# Substitutions in an antibody Fv against a Staphylococcus xylosus toxin domain protein

The target is the polymorphic toxin type 50 domain-containing protein of Staphylococcus xylosus.

Target sequence: MNKQSQEKHRPGTNQYKDKVEKMKSTGYQPSIIDVSDTELEDVILSNHGKGDVLVTGKGSFKKTEVLDFGKVIGKSYVNGEYVETKFGKVHYSKTGTHVVPFIYG

Starting Fv, numbered sequentially along each chain: VH: EVQLVQSGAEVKKPGESLRISCKGSGYTFTSYYITWVRQMPGKGLEWMGRIYPDDSDTNYSPSFQGHVTISADKSISTAYLQWSSLKASDTAMYYCARQNRYGSFAMSYWGQGTLVTVSS VL: DIQMTQSPSSLSASVGDRVTITCRASQSIGRFLNWYQQKPGKAPKLLIYAASTLQSGVPSRFSGSGSGTDFTLTISSLQPEDFATYYCQQTQNEDVLTFGQGTKVEIK

Computed backbone of the complex, before any changes:
Amino acid sequence: MNKQSQEKHRPGTNQYKDKVEKMKSTGYQPSIIDVSDTELEDVILSNHGKGDVLVTGKGSFKKTEVLDFGKVIGKSYVNGEYVETKFGKVHYSKTGTHVVPFIYG
Amino acid sequence: EVQLVQSGAEVKKPGESLRISCKGSGYTFTSYYITWVRQMPGKGLEWMGRIYPDDSDTNYSPSFQGHVTISADKSISTAYLQWSSLKASDTAMYYCARQNRYGSFAMSYWGQGTLVTVSS
Amino acid sequence: DIQMTQSPSSLSASVGDRVTITCRASQSIGRFLNWYQQKPGKAPKLLIYAASTLQSGVPSRFSGSGSGTDFTLTISSLQPEDFATYYCQQTQNEDVLTFGQGTKVEIK
Repeated sequence: MNKQSQEKHRPGTNQYKDKVEKMKSTGYQPSIIDVSDTELEDVILSNHGKGDVLVTGKGSFKKTEVLDFGKVIGKSYVNGEYVETKFGKVHYSKTGTHVVPFIYG
Repeated sequence: EVQLVQSGAEVKKPGESLRISCKGSGYTFTSYYITWVRQMPGKGLEWMGRIYPDDSDTNYSPSFQGHVTISADKSISTAYLQWSSLKASDTAMYYCARQNRYGSFAMSYWGQGTLVTVSS
Repeated sequence: DIQMTQSPSSLSASVGDRVTITCRASQSIGRFLNWYQQKPGKAPKLLIYAASTLQSGVPSRFSGSGSGTDFTLTISSLQPEDFATYYCQQTQNEDVLTFGQGTKVEIK
């Protein structure tokens, strides 16, 4: 897991506080992960490549993968309130992996 | 109430410049993408590109890259679509839409459209 | 490039008919597909997102299904106000979207 990126979604950390400040102009708040890194890693190791792929970028590919974690892992900020979800968008990078709560919506 | 209000219809000659506008209200303008869609007479919808007004990050369809400019002024909640030199083939209806930056990235609110007519 | 192909290009149907429109992606796009309705002279309107979820305010006679490459929009009992053109749209790439070419539904 990329600890720096993951802690942006854990209230009480400096990374979370920085993200709240950076998102202030957008009207959003950071999503919140409510389960341990170990719980996330176990599901990722068992299920990577089996989820829905999202692509970003203009012809160079950054791919993320939406996995079903089988239980509520956190909540995402949608239309002014937090909504619980079992889905997580997995960001794979050279420096590690992190998970952001995801809502198909 | 979420609204996107576009500037009025335009009649232009080839070679002229044009900027049309899309003003958002009833929501936080910097929370969403603004997307532009072309519809030529009697034809389907074509995605042209989008802008994130908060930081002006802009992506274009390959078909429109270099042919139009998308910009925004977040201080007045307005996005723009601009041509430096119009062609007769630019005759179309142009829509702006608010696109979600999450989930399925749906375009849930649309402007009324701006008809651009370019004739020699 | 992700290409979206709709079938048929047009159809004629009577009020009360069950209407089915298909959309095929050139590669798997998961559930990242939306459906829009456009009536003549009007802006498009979102009907369905994430392949199968009805947008708020859309009548329950509309439904969507599919994932991967093959998707279907169904109108269970066609109403007079449903004569329109329908477009699918892939959103697997959040930075470059693609519409299908459209399916025109006309009164028989």

All structures and outcomes here come from computational prediction, and none has been measured in an assay.

## Heavy-chain A106L

Heavy-chain A106L, in CDR-H3, is predicted to be beneficial. Alanine makes no consistent contact, whereas the longer leucine reaches the target's G105. That added packing plausibly outweighs the loss of heavy-chain Y102's contact with the same glycine and of a backbone hydrogen bond to it from heavy-chain S104. This variant becomes the parent for what follows.

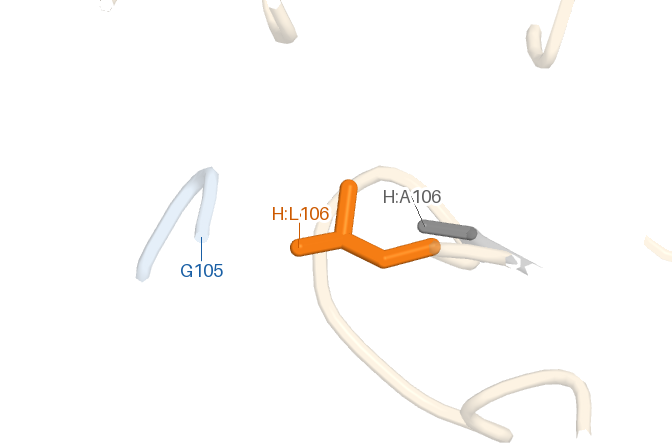
Heavy-chain A106L beside target G105, with the old side chain in gray, the new one in orange and target residues in blue. Only one of the repeated predictions is pictured each time, with dashes for its possible hydrogen bonds; the text counts only contacts that most of the models share.

## Light-chain F32V

With light-chain F32V, in CDR-L1, predicted binding is much weaker. The phenylalanine lies against target D52, V53, L54, F102 and Y104, and with valine the complex cannot be modelled reliably. A short, branched side chain probably cannot cover this largely hydrophobic patch. The parent keeps F32.

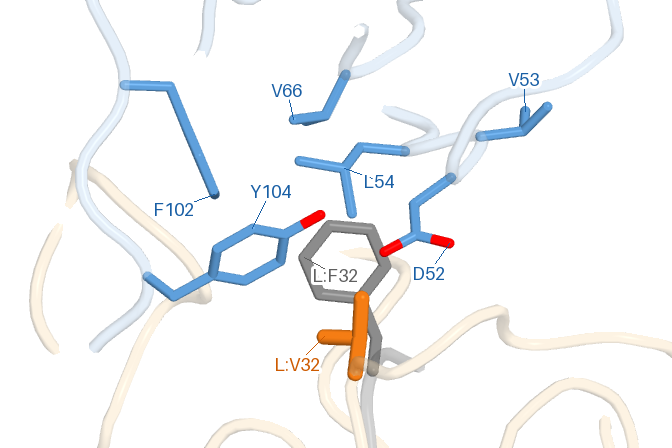
Light-chain F32V with target D52, V53, L54, V66, F102 and Y104.

## Heavy-chain T28I and T30L

The variant combining heavy-chain T28I and T30L comes out ahead in the prediction. Both CDR-H1 threonines only graze the target helix, at T26 and S25 respectively. Isoleucine now packs against T26, while leucine remains in light contact with S25 and T26. Elsewhere, light-chain D95 gains a hydrogen bond to target T56. More nonpolar surface against the helix may help, though the two contributions cannot be separated. Both substitutions are carried forward.

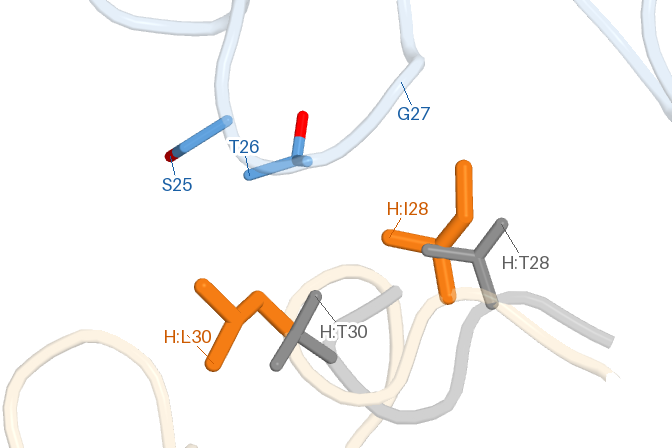
Heavy-chain T28I and T30L with target S25, T26 and G27.

## Heavy-chain S31G

Heavy-chain S31G is expected to give a stronger binder. This CDR-H1 serine hydrogen-bonds to the backbone of target T26 and rests against target Y28. Glycine gives up those contacts and forms a hydrogen bond to Y28 through its own backbone. Its small size and flexibility may let the loop settle more comfortably. G31 joins the parent.

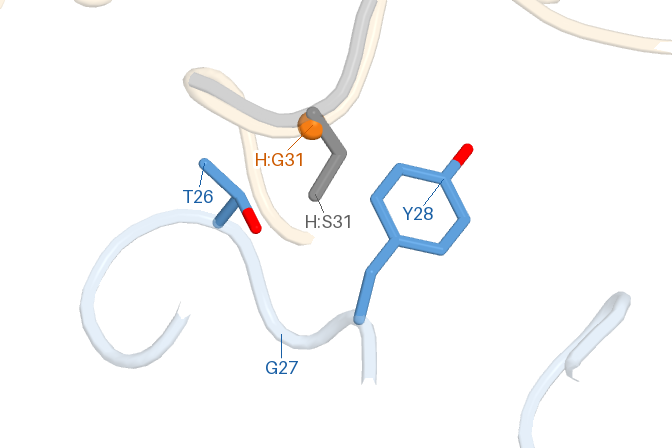
Heavy-chain S31G with target T26, G27 and Y28.

## Heavy-chain Q99N and M107L, light-chain T53I

Together, heavy-chain Q99N and M107L and light-chain T53I are expected to help. Neither CDR-H3 position contacts the target consistently, before or after, and in CDR-L2 the isoleucine only brushes target Y104, which threonine did not steadily reach.

The larger changes occur elsewhere. Heavy-chain Y52 and D54 gain packing against target T26, and heavy-chain N59 against target K58. Heavy-chain Y102 loses target V78, and heavy-chain S104 loses its hydrogen bonds to target Y104. The benefit may come from an indirect adjustment of the loops, with no single substitution identifiable as the cause. All three are kept.

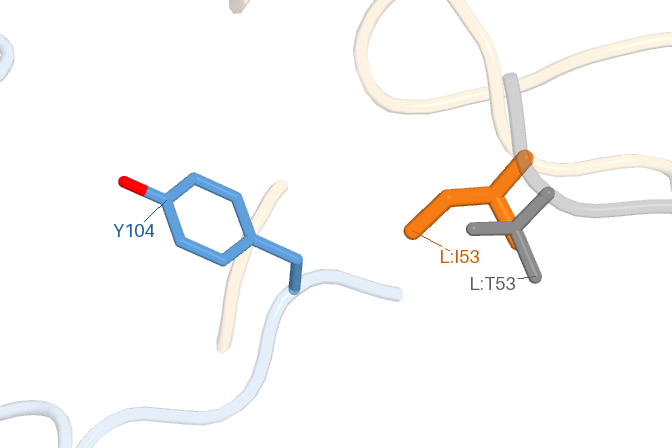
Light-chain T53I beside target Y104.

## Light-chain A50V

Light-chain A50V, in CDR-L2, is predicted to be deleterious. Valine touches target Y104 just as alanine does, but light-chain R31 loses its packing against that tyrosine. Heavy-chain S104 and N59 also lose contact with target F102 and K58, respectively. The extra bulk seems to disturb a close fit, and alanine stays.

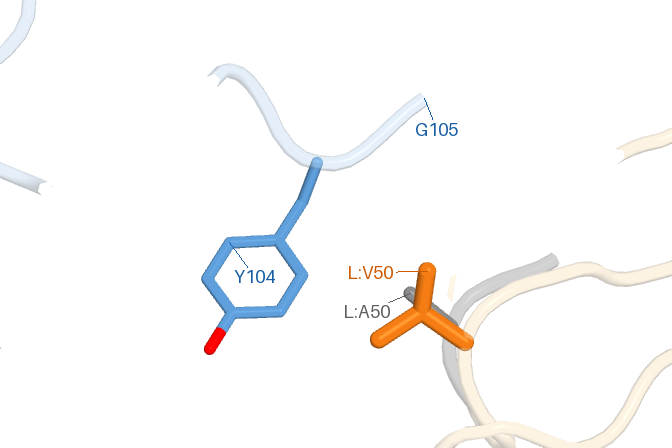
Light-chain A50V with target Y104 and G105.

## Light-chain E94F

The light-chain E94F variant is expected to be a weaker binder. In CDR-L3, glutamate packs against target L54, makes a backbone hydrogen bond with V55 and forms a salt bridge with K89. Phenylalanine merely skims target V55 and T56, and heavy-chain S104 loses contact with target F102. A neutral ring cannot pair with lysine and apparently finds little packing in exchange. E94 is retained.

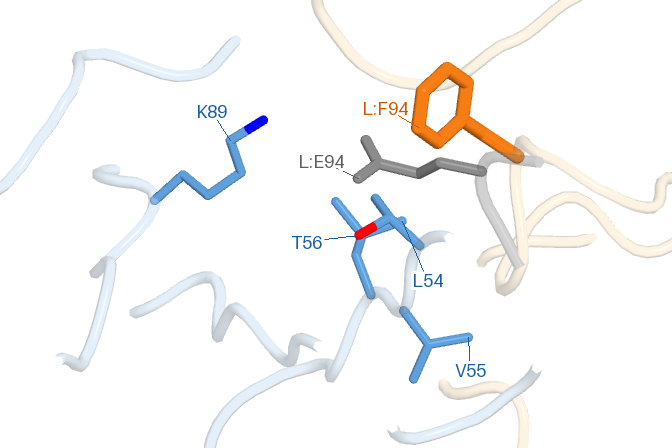
Light-chain E94F with target L54, V55, T56 and K89.

## Heavy-chain Y32N

Heavy-chain Y32N falls far behind in the prediction. This CDR-H1 tyrosine makes only glancing contact with target Y28 and N79. Asparagine adds a hydrogen bond to Y28, and some new contacts appear elsewhere. However, heavy-chain G31 loses its bond to Y28, heavy-chain Y52 leaves target T26, and the salt bridge from heavy-chain D57 to target K58 breaks. The tyrosine may therefore matter mainly as a support for its neighbours. The parent is unchanged.

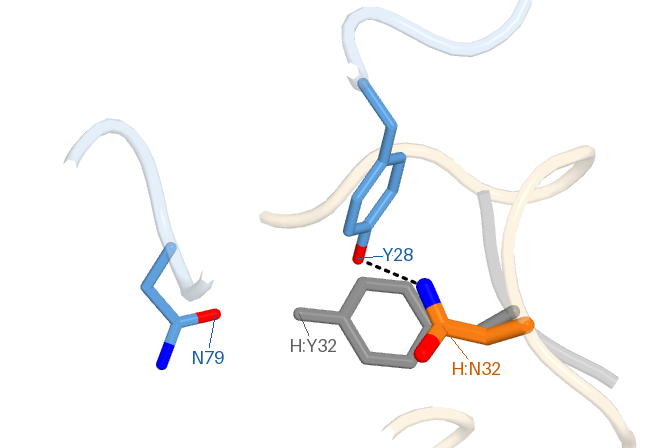
Heavy-chain Y32N with target Y28 and N79.

## Heavy-chain S104D, light-chain F32H and D95E

Combining heavy-chain S104D with light-chain F32H and D95E is expected to hurt badly. No dependable binding arrangement emerges. In the parent, the CDR-H3 serine fits against target F102 and Y104 and hydrogen-bonds to the backbone of I103 and G105. Light-chain F32 covers the patch around target L54, while D95, in CDR-L3, bonds to the backbone of target G57 and K58.

A charge beside aromatic rings, a more polar ring on the patch or a longer acid could each be responsible. None is adopted.

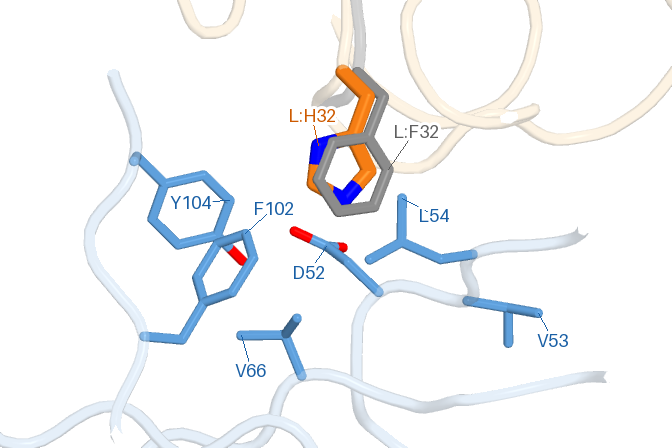
Light-chain F32H, with the variant laid onto the parent's pose, beside target D52, V53, L54, V66, F102 and Y104.

## Heavy-chain Y32F

Predicted binding is weaker with heavy-chain Y32F. Phenylalanine packs against target Y28 more fully than tyrosine does, but heavy-chain N59 loses contact with target K58. The smaller penalty relative to asparagine suggests that the ring does much of the work. The contacts do not show why the hydroxyl also matters. Tyrosine remains.

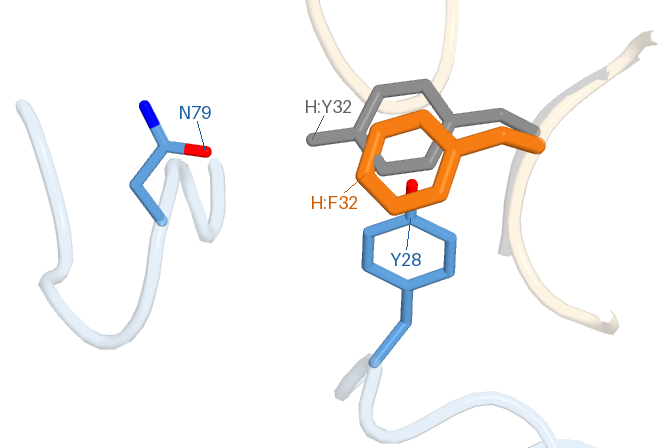
Heavy-chain Y32F with target Y28 and N79.

## Light-chain R31F

Light-chain R31F, in CDR-L1, is predicted to be strongly deleterious. Arginine packs against target D52 and Y104, forming a salt bridge with the former and a hydrogen bond with the latter. With phenylalanine, the Fv has no convincing placement on the target. The ring offers neither charge nor a hydrogen-bond donor, which probably explains the loss. The parent keeps R31.

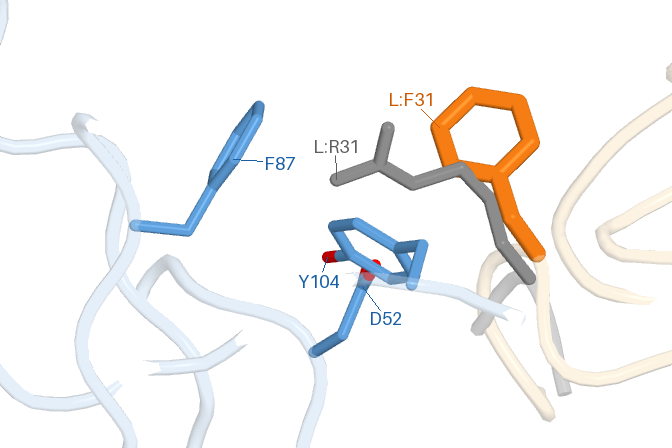
Light-chain R31F with target D52, F87 and Y104.

## Light-chain Y49N and D95Q

Light-chain Y49N and D95Q are together predicted to be neutral. At framework position 49, asparagine loses tyrosine's contact with target Y104 but still touches G105 and adds a hydrogen bond to its backbone. Light-chain I53 now packs against Y104. Glutamine at 95 keeps aspartate's contacts with target T56 and G57 but loses K58.

Heavy-chain D57 and N59 also let go of K58, and light-chain F32 loses target V53. Gains and losses may roughly cancel, and the parent stays as it is.

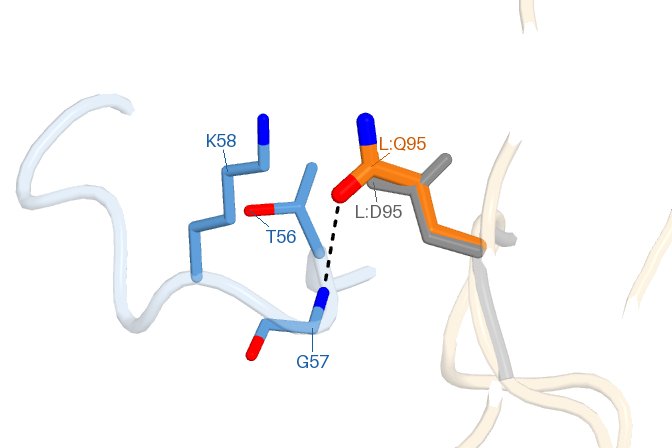
Light-chain D95Q with target T56, G57 and K58.

## Light-chain R31L and Y49F

A variant carrying light-chain R31L and Y49F is expected to be a much weaker binder. Leucine only grazes target D52 and Y104, without arginine's polar bonds, and phenylalanine at 49 keeps target G105 but loses Y104. The Fv shifts, giving up heavy-chain contacts with target T26 and K58. Given the R31F result, losing arginine is the likelier cause, although Y49F may contribute. Neither is kept.

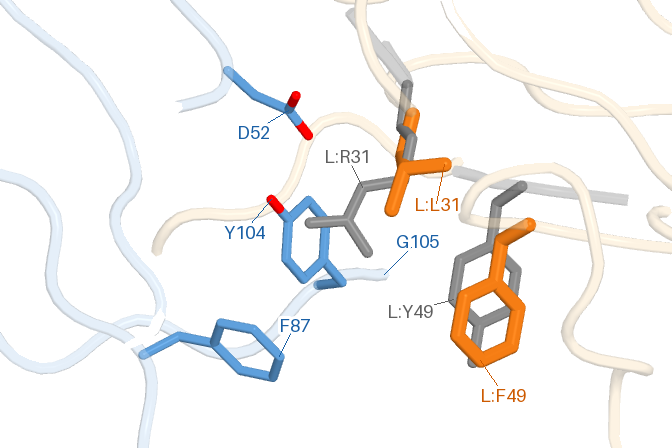
Light-chain R31L and Y49F with target D52, F87, Y104 and G105.

## Heavy-chain N59Y, light-chain G30K and R31M

Heavy-chain N59Y with light-chain G30K and R31M comes out far behind in the prediction. The modelled complex is too uncertain to assign new contacts. In the parent, the CDR-H2 asparagine lies against target K58, and the CDR-L1 glycine just reaches target D52. Methionine is long and flexible but cannot replace arginine's salt bridge to D52. That loss fits the earlier variants, though added bulk at the other sites could also interfere. All three are dropped.

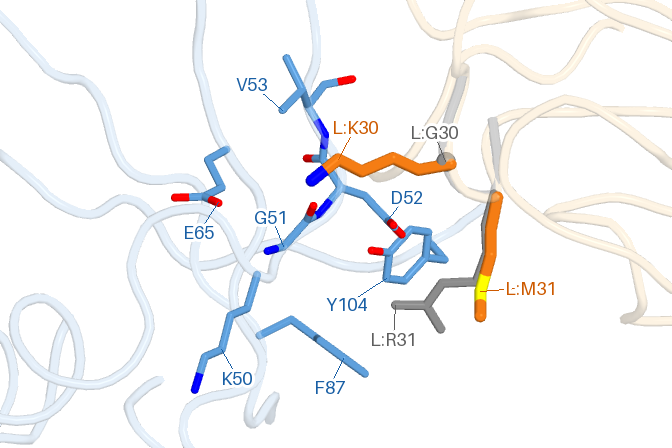
Light-chain R31M and G30K, with the variant laid onto the parent's pose, beside target K50, G51, D52, V53, E65, F87 and Y104.

## Heavy-chain Y32P

Heavy-chain Y32P makes predicted binding much weaker. Proline loses tyrosine's light touch on target Y28 and N79. As with asparagine, heavy-chain G31, Y52 and D57 lose their respective contacts with target Y28, T26 and K58, despite gains in CDR-L3. The shared pattern suggests that removing the aromatic ring is the main problem, perhaps compounded by proline's restricted backbone. Y32 stays.

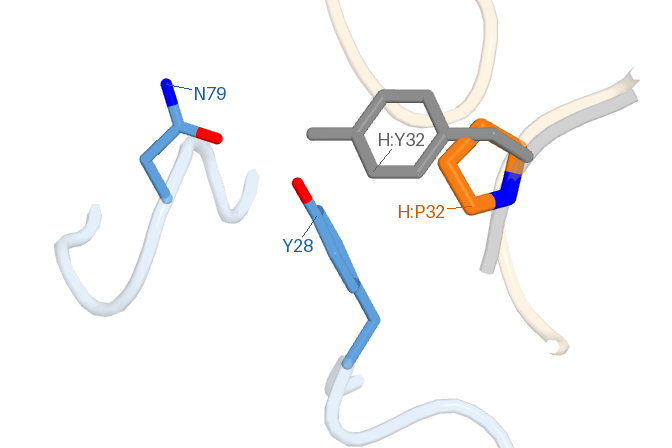
Heavy-chain Y32P with target Y28 and N79.

## Light-chain T91E

Light-chain T91E, in CDR-L3, is expected to hurt considerably. Both residues make only marginal contact with target L54, so direct contacts do not explain the outcome. Elsewhere, heavy-chain R101 trades target Y28 for V78 and I103, while heavy-chain Y52 and S104 lose target T26 and F102, respectively. A longer, charged side chain may disturb the neighbouring loops. The parent retains threonine.

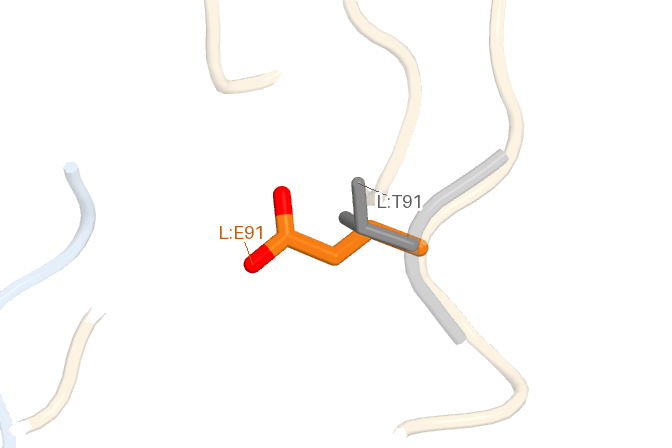
Light-chain T91E, with no target residue near enough to be drawn.

## Heavy-chain R101I and Y102D

Heavy-chain R101I and Y102D are jointly predicted to be highly deleterious. In the parent, both CDR-H3 residues pack against target Y28, and the tyrosine also reaches target M23. The variant yields no trustworthy complex. The shorter replacements probably cover this surface poorly, and aspartate brings charge near nonpolar groups, but their effects cannot be separated. Neither is carried forward.

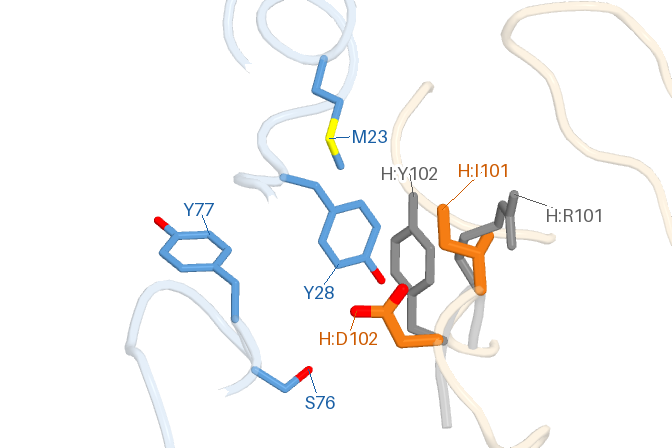
Heavy-chain R101I and Y102D with target M23, Y28, S76 and Y77.

## Heavy-chain L30T and G31S

With heavy-chain L30T and G31S, which restore two starting residues, predicted binding is far weaker. Leucine in the current parent packs against target S25, whereas threonine makes no lasting contact. Serine keeps glycine's backbone hydrogen bond to target Y28 and adds packing there, but heavy-chain I28 loses target T26. The leucine and glycine together appear to seat CDR-H1 against the helix, and both stay.

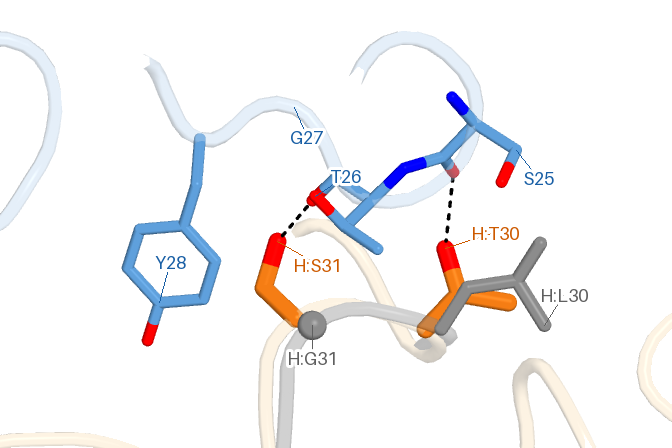
Heavy-chain L30T and G31S with target S25, T26, G27 and Y28.

## The resulting design

The best design carries heavy-chain T28I, T30L, S31G, Q99N, A106L and M107L, plus light-chain T53I. It is expected to be a much stronger binder than the starting Fv, and its interface is modelled with confidence.

Final sequence: VH: EVQLVQSGAEVKKPGESLRISCKGSGYIFLGYYITWVRQMPGKGLEWMGRIYPDDSDTNYSPSFQGHVTISADKSISTAYLQWSSLKASDTAMYYCARNNRYGSFLLSYWGQGTLVTVSS VL: DIQMTQSPSSLSASVGDRVTITCRASQSIGRFLNWYQQKPGKAPKLLIYAASILQSGVPSRFSGSGSGTDFTLTISSLQPEDFATYYCQQTQNEDVLTFGQGTKVEIK

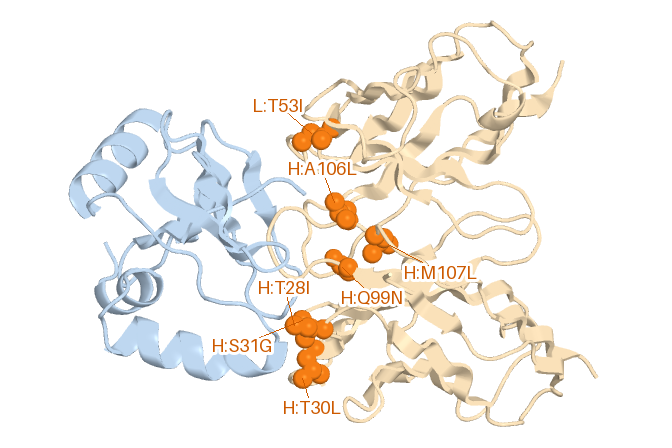
The whole final complex, with the target in pale blue, the binder in pale orange and side chains that differ from the start as orange spheres.

## What the predictions favor for this target

Around target D52, L54, F102 and Y104, the predictions favor arginine at light-chain 31 for polar bonding and phenylalanine at light-chain 32 for broad packing. Nearby, they favor a small alanine at light-chain 50 and leucine at heavy-chain 106 to reach target G105. Heavy-chain S104 bonds to the backbone of this same target segment.

Along target V53 to K58, CDR-L3 supplies hydrogen bonds to the backbone. Glutamate is preferred over phenylalanine at light-chain 94, where it pairs with target K89. Light-chain 49 and 95 appear more tolerant, at least of asparagine and glutamine introduced together.

Around target M23 to Y28, the favored arrangement has aliphatic residues at heavy-chain 28 and 30, glycine at 31 and tyrosine at 32, with the large heavy-chain R101 and Y102 against target Y28.

The predictions argue against losing the charge at light-chain 31, shrinking light-chain 32, enlarging light-chain 50, placing glutamate at light-chain 91 or removing the ring at heavy-chain 32. The last two positions show that a residue with little direct contact can still matter greatly to predicted binding.